Nanobody design against an HPt domain-containing protein from Cytophagales

Target sequence: MQQSLDLTYLKTLMSEDENLVNRFLTIFKTQCPQQLEELRTHLLNEDWASLSTVAHSMKTQFTYLSVESLAAQAIEIETLADEGNTDIISDKIASFEKGCRSLLASVP

Starting nanobody, numbered sequentially along the chain: QVQLQESGGGLVQAGGSLRLSCKASGIDFDDYLFTWYRQAPGKERELVALIINERLTVTVDSVKGRFTISRDNVQNTVYLEMNNLKPEDTAVYYCNAVNAATRQQYWGQGTQVTVSS

In silico complex, binder last:
Amino acid sequence: MQQSLDLTYLKTLMSEDENLVNRFLTIFKTQCPQQLEELRTHLLNEDWASLSTVAHSMKTQFTYLSVESLAAQAIEIETLADEGNTDIISDKIASFEKGCRSLLASVP
Amino acid sequence: QVQLQESGGGLVQAGGSLRLSCKASGIDFDDYLFTWYRQAPGKERELVALIINERLTVTVDSVKGRFTISRDNVQNTVYLEMNNLKPEDTAVYYCNAVNAATRQQYWGQGTQVTVSS
């Protein structure tokens, strides 16, 4: 199942300026893969504080993009890192990556 | 009690620089998107720059390359660095905060920027 973006809220935040929405989406398409790589790097380095910070940023991004399922996955990753419950976090990041890549493929 | 307090405005000559600050209190700062708006005399309020986080910022064409929005999550402050200012940038600048989940919105009272030629 592919998640598609509902841009209604983002457009409202940007005063219905399609150029700003397009710029935001362009930046998002660049930054999201980099954030995923950072999650993996912080996982490998066992840098749970930095991992939690990246997960938090991704949670807010997906919330403004109205992608609640990916926001919820980012919350879970943030929580696992904060609690030091790291046994399953690698699997959660892998599932999250798959969801993010599916979403990115749907962004024009 | 939520408060957004803008500061850093003033009178500057064309070509000059200013740095506006928006200090936020009474909110969980990391959960908010921040926007700078401006309103020139006789004009409608317009969006200038928006920041979700340090990686996701946008600015309008008229100020691109001259203005930079940023945020400091330790000091709960949003900045607008304004370079190469032009008389057209003269306006009251307002800080706006929007909560990601609740969509609750807050406004500051504004700070005046005047650019003389």
């Amino acid at each position: 199942m592919q998640q598609s973006l509902d841009l209604t809220y983002l457009k409202t935040l940007m005063s219905e300026d399609e150029n700003l929405v397009n710029r935001f989406l362009t930046i998002f398409k660049t930054q999201c893969p980099q954030q995923l790589e950072e999650l993996r790097t912080h996982l490998l380095n066992e840098d749970w504080a930095s991992l939690s910070t990246v997960a938090h940023s991704m949670k807010t991004q997906f919330t403004y993009l109205s992608v609640e399922s990916l926001a919820a996955q980012a919350i879970e990753i943030e929580t696992l890192a904060d609690e030091g419950n790291t046994d399953i976090i690698s699997d959660k990041i892998a599932s999250f990556e798959k969801g993010c890549r599916s979403l990115l493929a749907s962004v024009p | 009690q939520v408060q957004l307090q803008e500061s850093g405005g003033g009178l500057v000559q064309a070509g000059g620089s200013l740095r506006l600050s928006c200090k936020a209190s009474g909110i969980d700062f990391d959960d908010y998107l921040f926007t700078w708006y401006r309103q020139a005399p006789g004009k409608e309020r317009e969006l200038v720059a928006l920041i979700i986080n340090e990686r996701l910022t946008v600015t309008v064409d008229s100020v691109k390359g001259r203005f930079t929005i940023s945020r400091d999550n330790v000091q709960n402050t949003v900045y607008l660095e304004m370079n190469n200012l032009k008389p057209e940038d003269t306006a009251v600048y307002y800080c706006n905060a929007v909560n990601a989940a609740t969509r609750q919105q807050y406004w500051g009272q504004g700070t005046q920027v005047t650019v003389s030629s």

All structures and binding outcomes here come from computation, with no experiment behind them.

The first candidate, Arg55Ser in the nanobody's CDR2, is predicted to impair binding relative to the starting design. Arg55 lies against the target's Gln31 and Gln35 and forms a salt bridge with Glu38. Serine, short and uncharged, keeps only Gln31, and the binder's Leu50 and Leu56 lose touch with target Leu13 and Ile27, respectively. The site appears to need a long, positive side chain. The starting design remains the current lead.

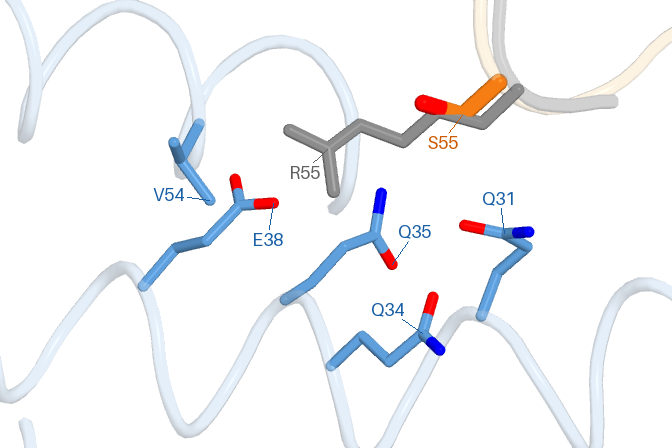
Arg55Ser near Gln31, Gln35 and Glu38, with the old side chain in gray, the new one in orange and target residues in blue. Dashes in these pictures mark polar contacts in a single prediction; the description keeps to bonds found in a majority of the models.

Arg55Lys/Asn99Ser is a better predicted binder and becomes the current lead. Lysine gives up the target's Gln35 but keeps Gln31 and the Glu38 salt bridge. In CDR3, Asn99 grazes target Tyr9 and Tyr64, while serine grazes only Tyr64. The binder also gains hydrogen bonds from the Asp31 backbone to Tyr64 and from Arg103 to Ser66, and its Val58 meets Met14. Because the mutations arrive together, neither can take the credit alone.

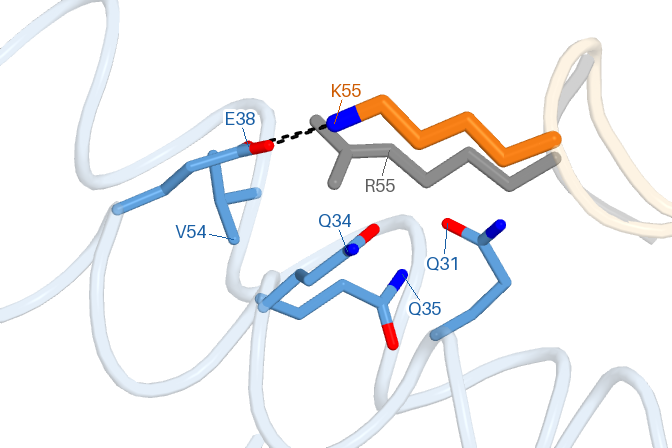
Arg55Lys with target Gln31, Gln35 and Glu38.

Phe29Leu, in CDR1, is superior by the score and is carried forward. Neither side chain makes lasting contact with the target. The backbone of neighboring Asp30 gains a hydrogen bond to target Thr60, while the Asp31, Arg103 and Val58 contacts just acquired disappear. The smaller residue may let the loop settle differently, though the contacts alone do not explain the gain.

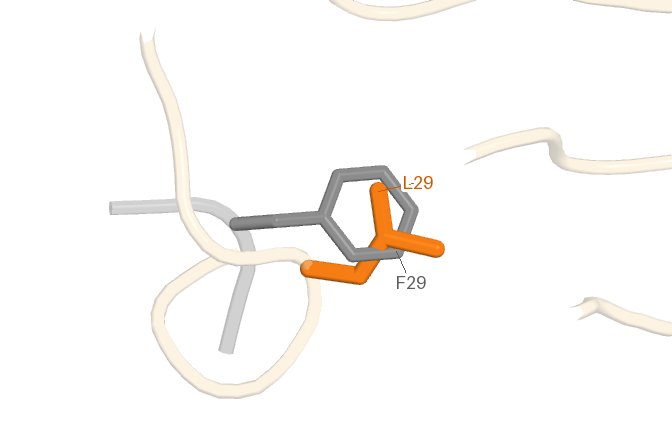
Phe29Leu, with no target residue near enough to draw.

With Ile52Val in CDR2, predicted binding is about unchanged. Valine is one carbon smaller but still hydrophobic and branched, and it rests against the same target rings, Phe24 and Tyr64. The current lead keeps isoleucine.

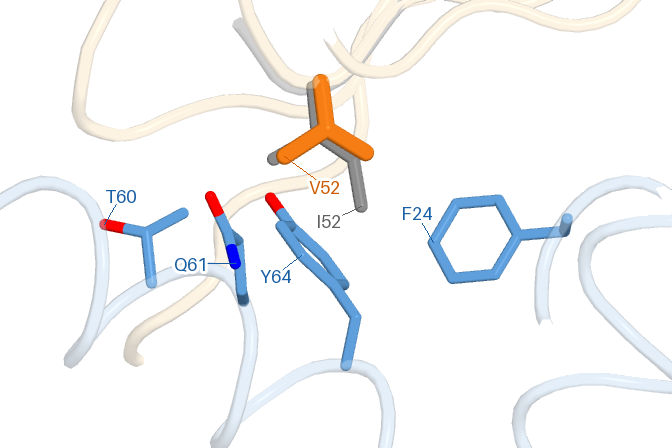
Ile52Val beside target Phe24 and Tyr64.

Asp31Leu is a much poorer predicted binder and is dropped. In the current lead, this CDR1 aspartate hydrogen bonds to the target's His56; in the starting design it formed a salt bridge with Lys59. Leucine can do neither and merely brushes Tyr64. The binder's Asp30 picks up a hydrogen bond to His56, which evidently does not compensate. A hydrophobic group seems ill suited to this polar, basic patch.

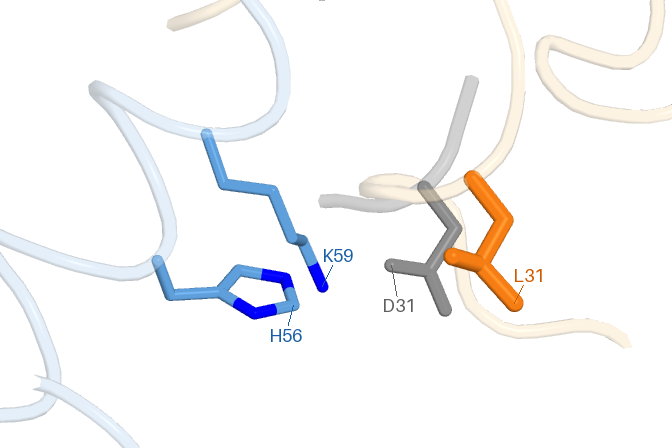
Gray and orange side chains of Asp31Leu near target His56 and Lys59.

Gln104Arg, in CDR3, scores about level with the current lead and is not kept. Neither residue engages the target consistently, so the added charge appears to have no partner.

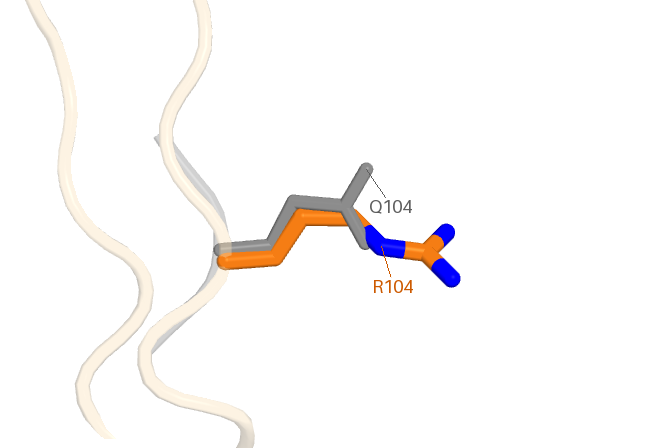
Gln104Arg, with no target residue within drawing range.

The CDR1 mutation Leu33Ser is predicted to impair binding severely. Both residues lie against the target's Tyr64 and hydrogen bond to it through the backbone, and the binder even gains contacts from Leu50 to Leu13 and from Val58 to Met14. The contact pattern therefore does not account for the drop. One possibility is that a small polar side chain fills the space beside the ring less well. Leucine stays.

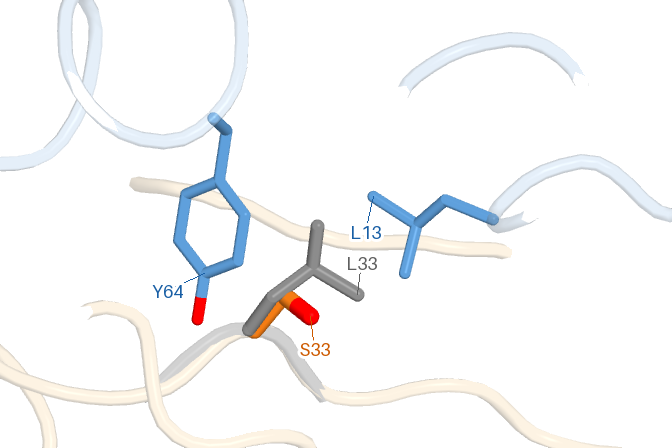
Leu33Ser with target Leu13 and Tyr64.

Thr57Pro is predicted to improve binding and joins the current lead. This CDR2 position only skims the target's Ile27 before and after, but its neighbors gain packing: Ile52 with target Gln61, Lys55 with Gln35, and Leu56 with Gln31. The binder's Asn53 loses a hydrogen bond to Ser57. Proline restricts the backbone and may hold the loop in a shape that sits closer to the target's helices.

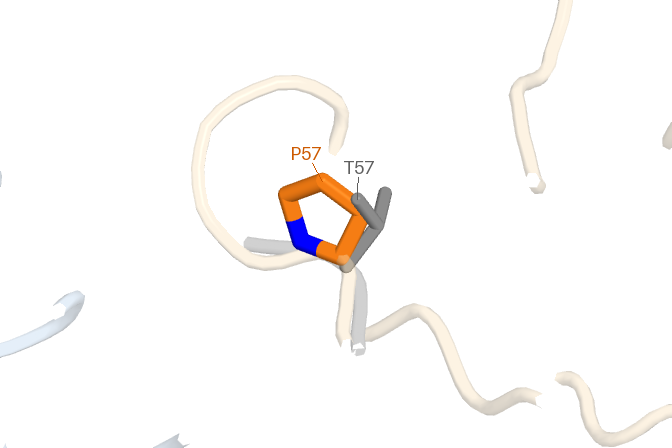
Thr57Pro, shown without target residues because none is close enough.

Asn53Ala, also in CDR2, is inferior by the score. The asparagine amide hydrogen bonds to the target's Gln61, whereas alanine has no polar side-chain group and only lightly touches Ser57 and Gln61. The missing bond is the likely cost, and asparagine is retained.

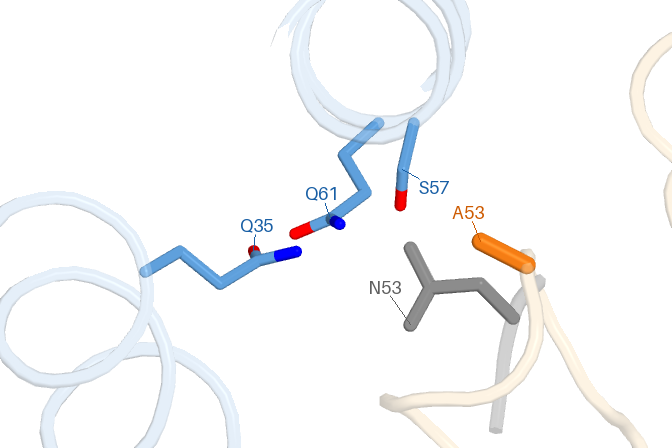
Asn53Ala among target Gln35, Ser57 and Gln61.

Ile52Val, now made alongside Pro57, leaves the score essentially where it was. Both side chains contact the target's Phe24, Gln61 and Tyr64, so isoleucine's extra carbon again seems dispensable. The current lead is unchanged.

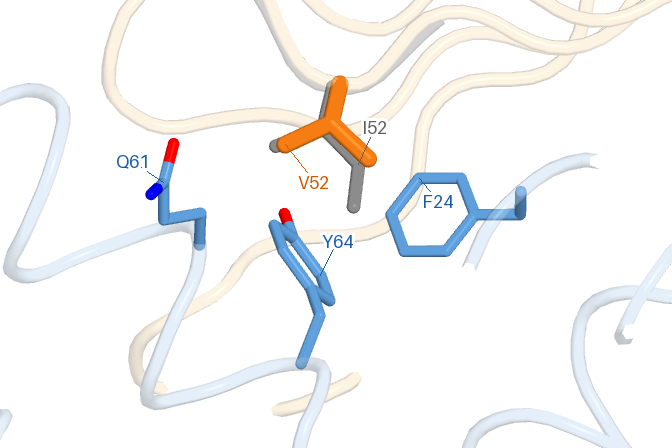
Ile52Val with target Phe24, Gln61 and Tyr64.

Leu56Ile gives a poorer predicted binder and is set aside. Leu56 nestles among the target's Phe24, Ile27, Phe28, Gln31 and Gln61. Isoleucine keeps all but Gln31; the binder's Lys55 also loses Gln35, although Asn53 regains its hydrogen bond to Ser57. The two side chains are equal in size, so branching next to the backbone probably fits this largely hydrophobic pocket less well.

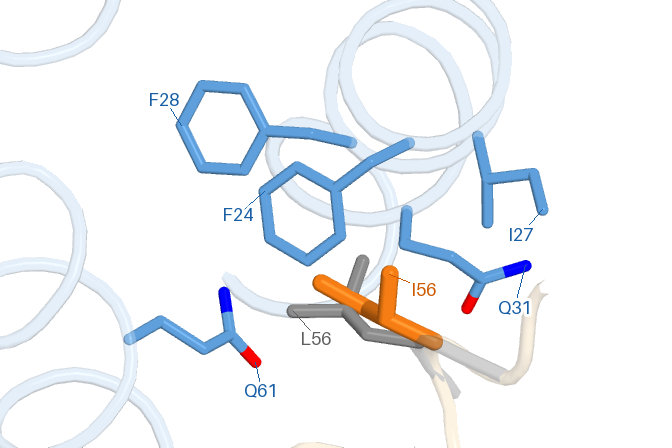
Leu56Ile surrounded by target Phe24, Ile27, Phe28, Gln31 and Gln61.

By the score, Tyr32Leu is far inferior to the current lead. Either residue at this CDR1 position makes only glancing contact with the target's Tyr64. The binder's Asp31 gains a backbone hydrogen bond to Tyr64 and Leu50 reaches Leu13, while Lys55 loses Gln35. These shifts do not explain so large a fall. The tyrosine may support the loop from within, and it is kept.

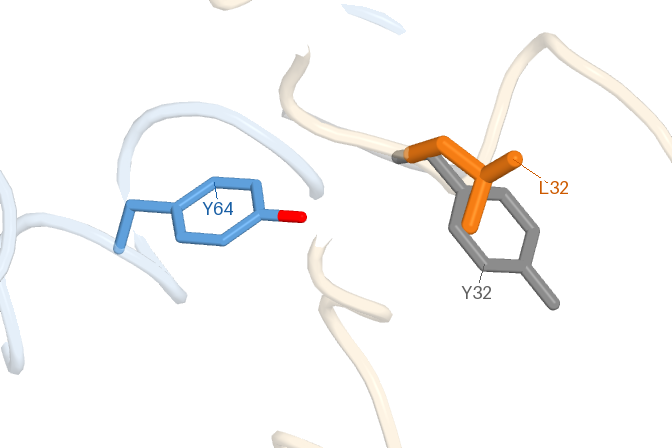
Tyr32Leu near target Tyr64.

Leu33Ile is predicted to impair binding sharply and is rejected. Like leucine in the current lead, isoleucine contacts the target's Leu13 and Tyr64 and keeps the backbone hydrogen bond to Tyr64. However, the binder's Ile52 loses Tyr64 and its Leu56 loses Gln31. Taken with the serine result, this suggests that position 33 depends on leucine's particular shape, with hydrophobicity alone being insufficient.

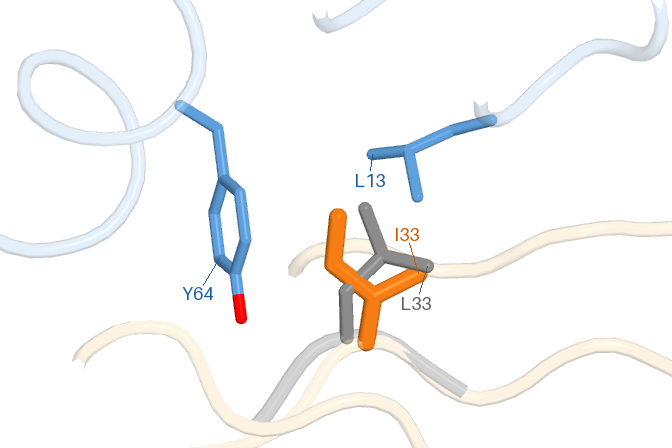
Leu33Ile next to target Leu13 and Tyr64.

The pair Asp30Ser/Val58Pro makes a far poorer predicted binder and is discarded. In CDR1, Asp30 leans on the target's His56 and hydrogen bonds through its backbone to Thr60, but serine hardly reaches either. In CDR2, Val58 covers target Leu20 and Phe24, while proline leaves both and just brushes Ile27. A second consecutive proline may distort the backbone, but two separate patches weaken at once and the blame cannot be divided.

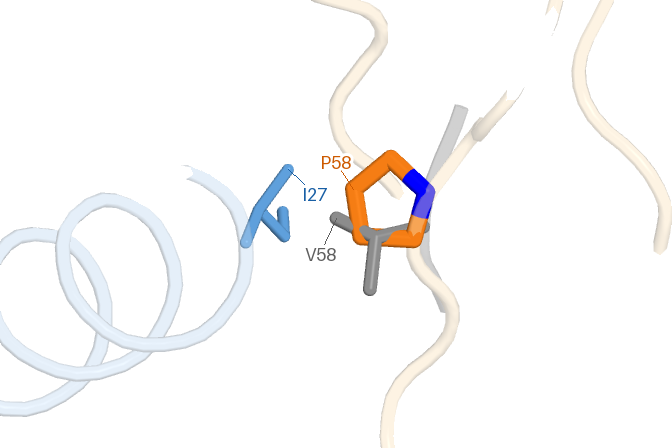
Val58Pro near target Ile27, with the old binder laid onto the new pose.

Asn53Leu/Arg103Val is greatly inferior by the score. No reliable bound arrangement emerges, so the new contacts cannot be read. Leucine cannot supply Asn53's hydrogen bond to the target's Gln61, and valine is much shorter than the CDR3 arginine that lies against target Tyr9. Either change or both could be responsible, and neither is kept.

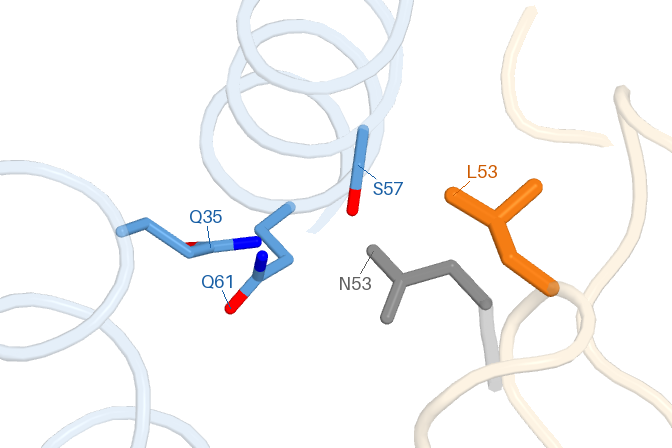
Asn53Leu with target Gln35, Ser57 and Gln61.

Asn53Tyr is predicted to impair binding heavily. Tyrosine trades the hydrogen bond to target Gln61 for one to the Phe24 backbone, and its ring presses against Phe24, Ile27, Phe28 and Gln61. The binder also gains hydrogen bonds from Tyr37 to Ser15 and from Arg103 to Ser66. Yet its Asp30 loses both His56 and Thr60, and its Ile52 loses Gln61. The ring may crowd the pocket used by Leu56 and shift the nanobody. Every replacement tried at position 53 lacks the amide that pairs with Gln61, and the current lead keeps asparagine.

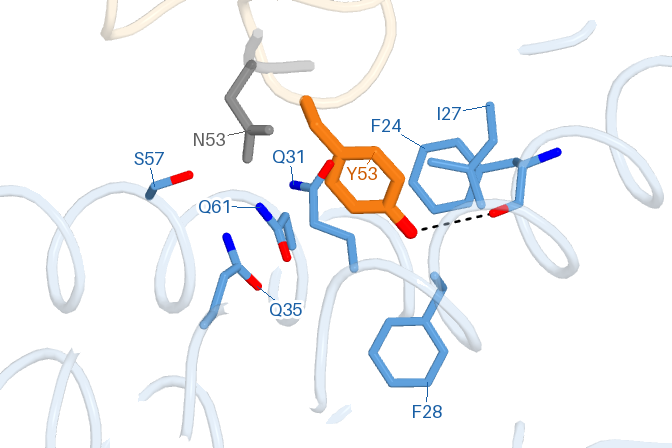
Asn53Tyr with target Phe24, Ile27, Phe28 and Gln61.

Asp31Asn/Leu56Arg is a much poorer predicted binder and is not adopted. The model cannot place this candidate on the target with confidence. Asparagine removes the negative charge from the residue that bonds to target His56, and arginine puts a positive charge where leucine meets target Phe24, Ile27 and Phe28. Burying that charge is plausibly costly, though the two mutations are not tested separately.

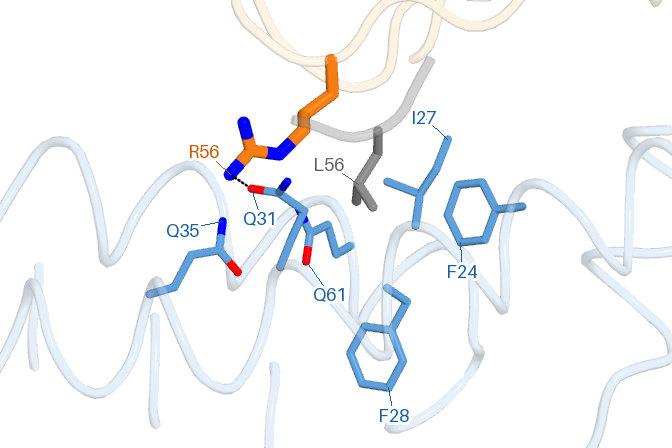
Leu56Arg among target Phe24, Ile27, Phe28, Gln31 and Gln61.

The best design overall carries Phe29Leu/Arg55Lys/Thr57Pro/Asn99Ser. It is a far better predicted binder than the starting nanobody, and its interface is modelled with confidence.

Final sequence: QVQLQESGGGLVQAGGSLRLSCKASGIDLDDYLFTWYRQAPGKERELVALIINEKLPVTVDSVKGRFTISRDNVQNTVYLEMNNLKPEDTAVYYCNAVSAATRQQYWGQGTQVTVSS

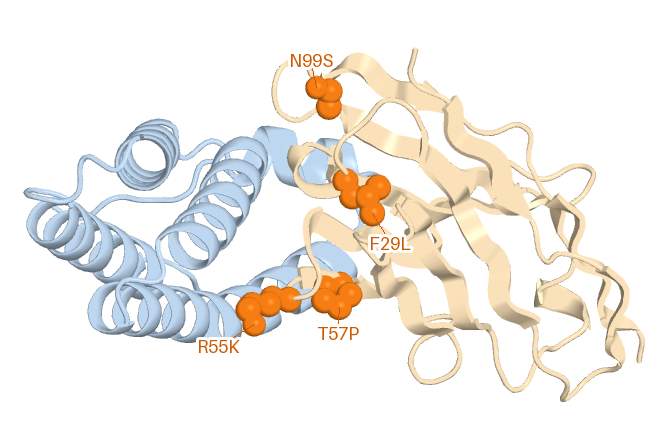
The whole final complex, with the target in pale blue, the binder in pale orange and the side chains that differ from the start as orange spheres.

The predictions favor a binder that covers the target's hydrophobic helical face with well-fitted aliphatic side chains. Leucine is preferred at binder position 56, against Phe24, Ile27 and Phe28, and at position 33, against Leu13 and Tyr64; even isoleucine falls short at both. Position 52 accepts isoleucine or valine. The binder's Leu47, Leu50, Val58 and Val60 extend the cover across target Met14, Leu20 and Phe24, while the backbones of Leu33, Val98 and Ala100 hydrogen bond to Tyr64. Of these supporting positions, only 33 is varied alone.

Around that core, the predictions favor matched polar partners: aspartate at binder position 31 for the target's His56, asparagine at 53 for Gln61, and a long positive side chain at 55 for Glu38. The binder's Asp61 also pairs with target Arg23, though it is never varied. Residues with little direct contact matter too, with Leu29, Tyr32 and Pro57 preferred, probably for loop shape. The changes to avoid are a hydrophobic residue at 31, a tiny or bulky one at 53, serine at 33 or 55, and leucine at 32. Proline at 58 and arginine at 56 are also suspect, on the weaker evidence of paired mutations.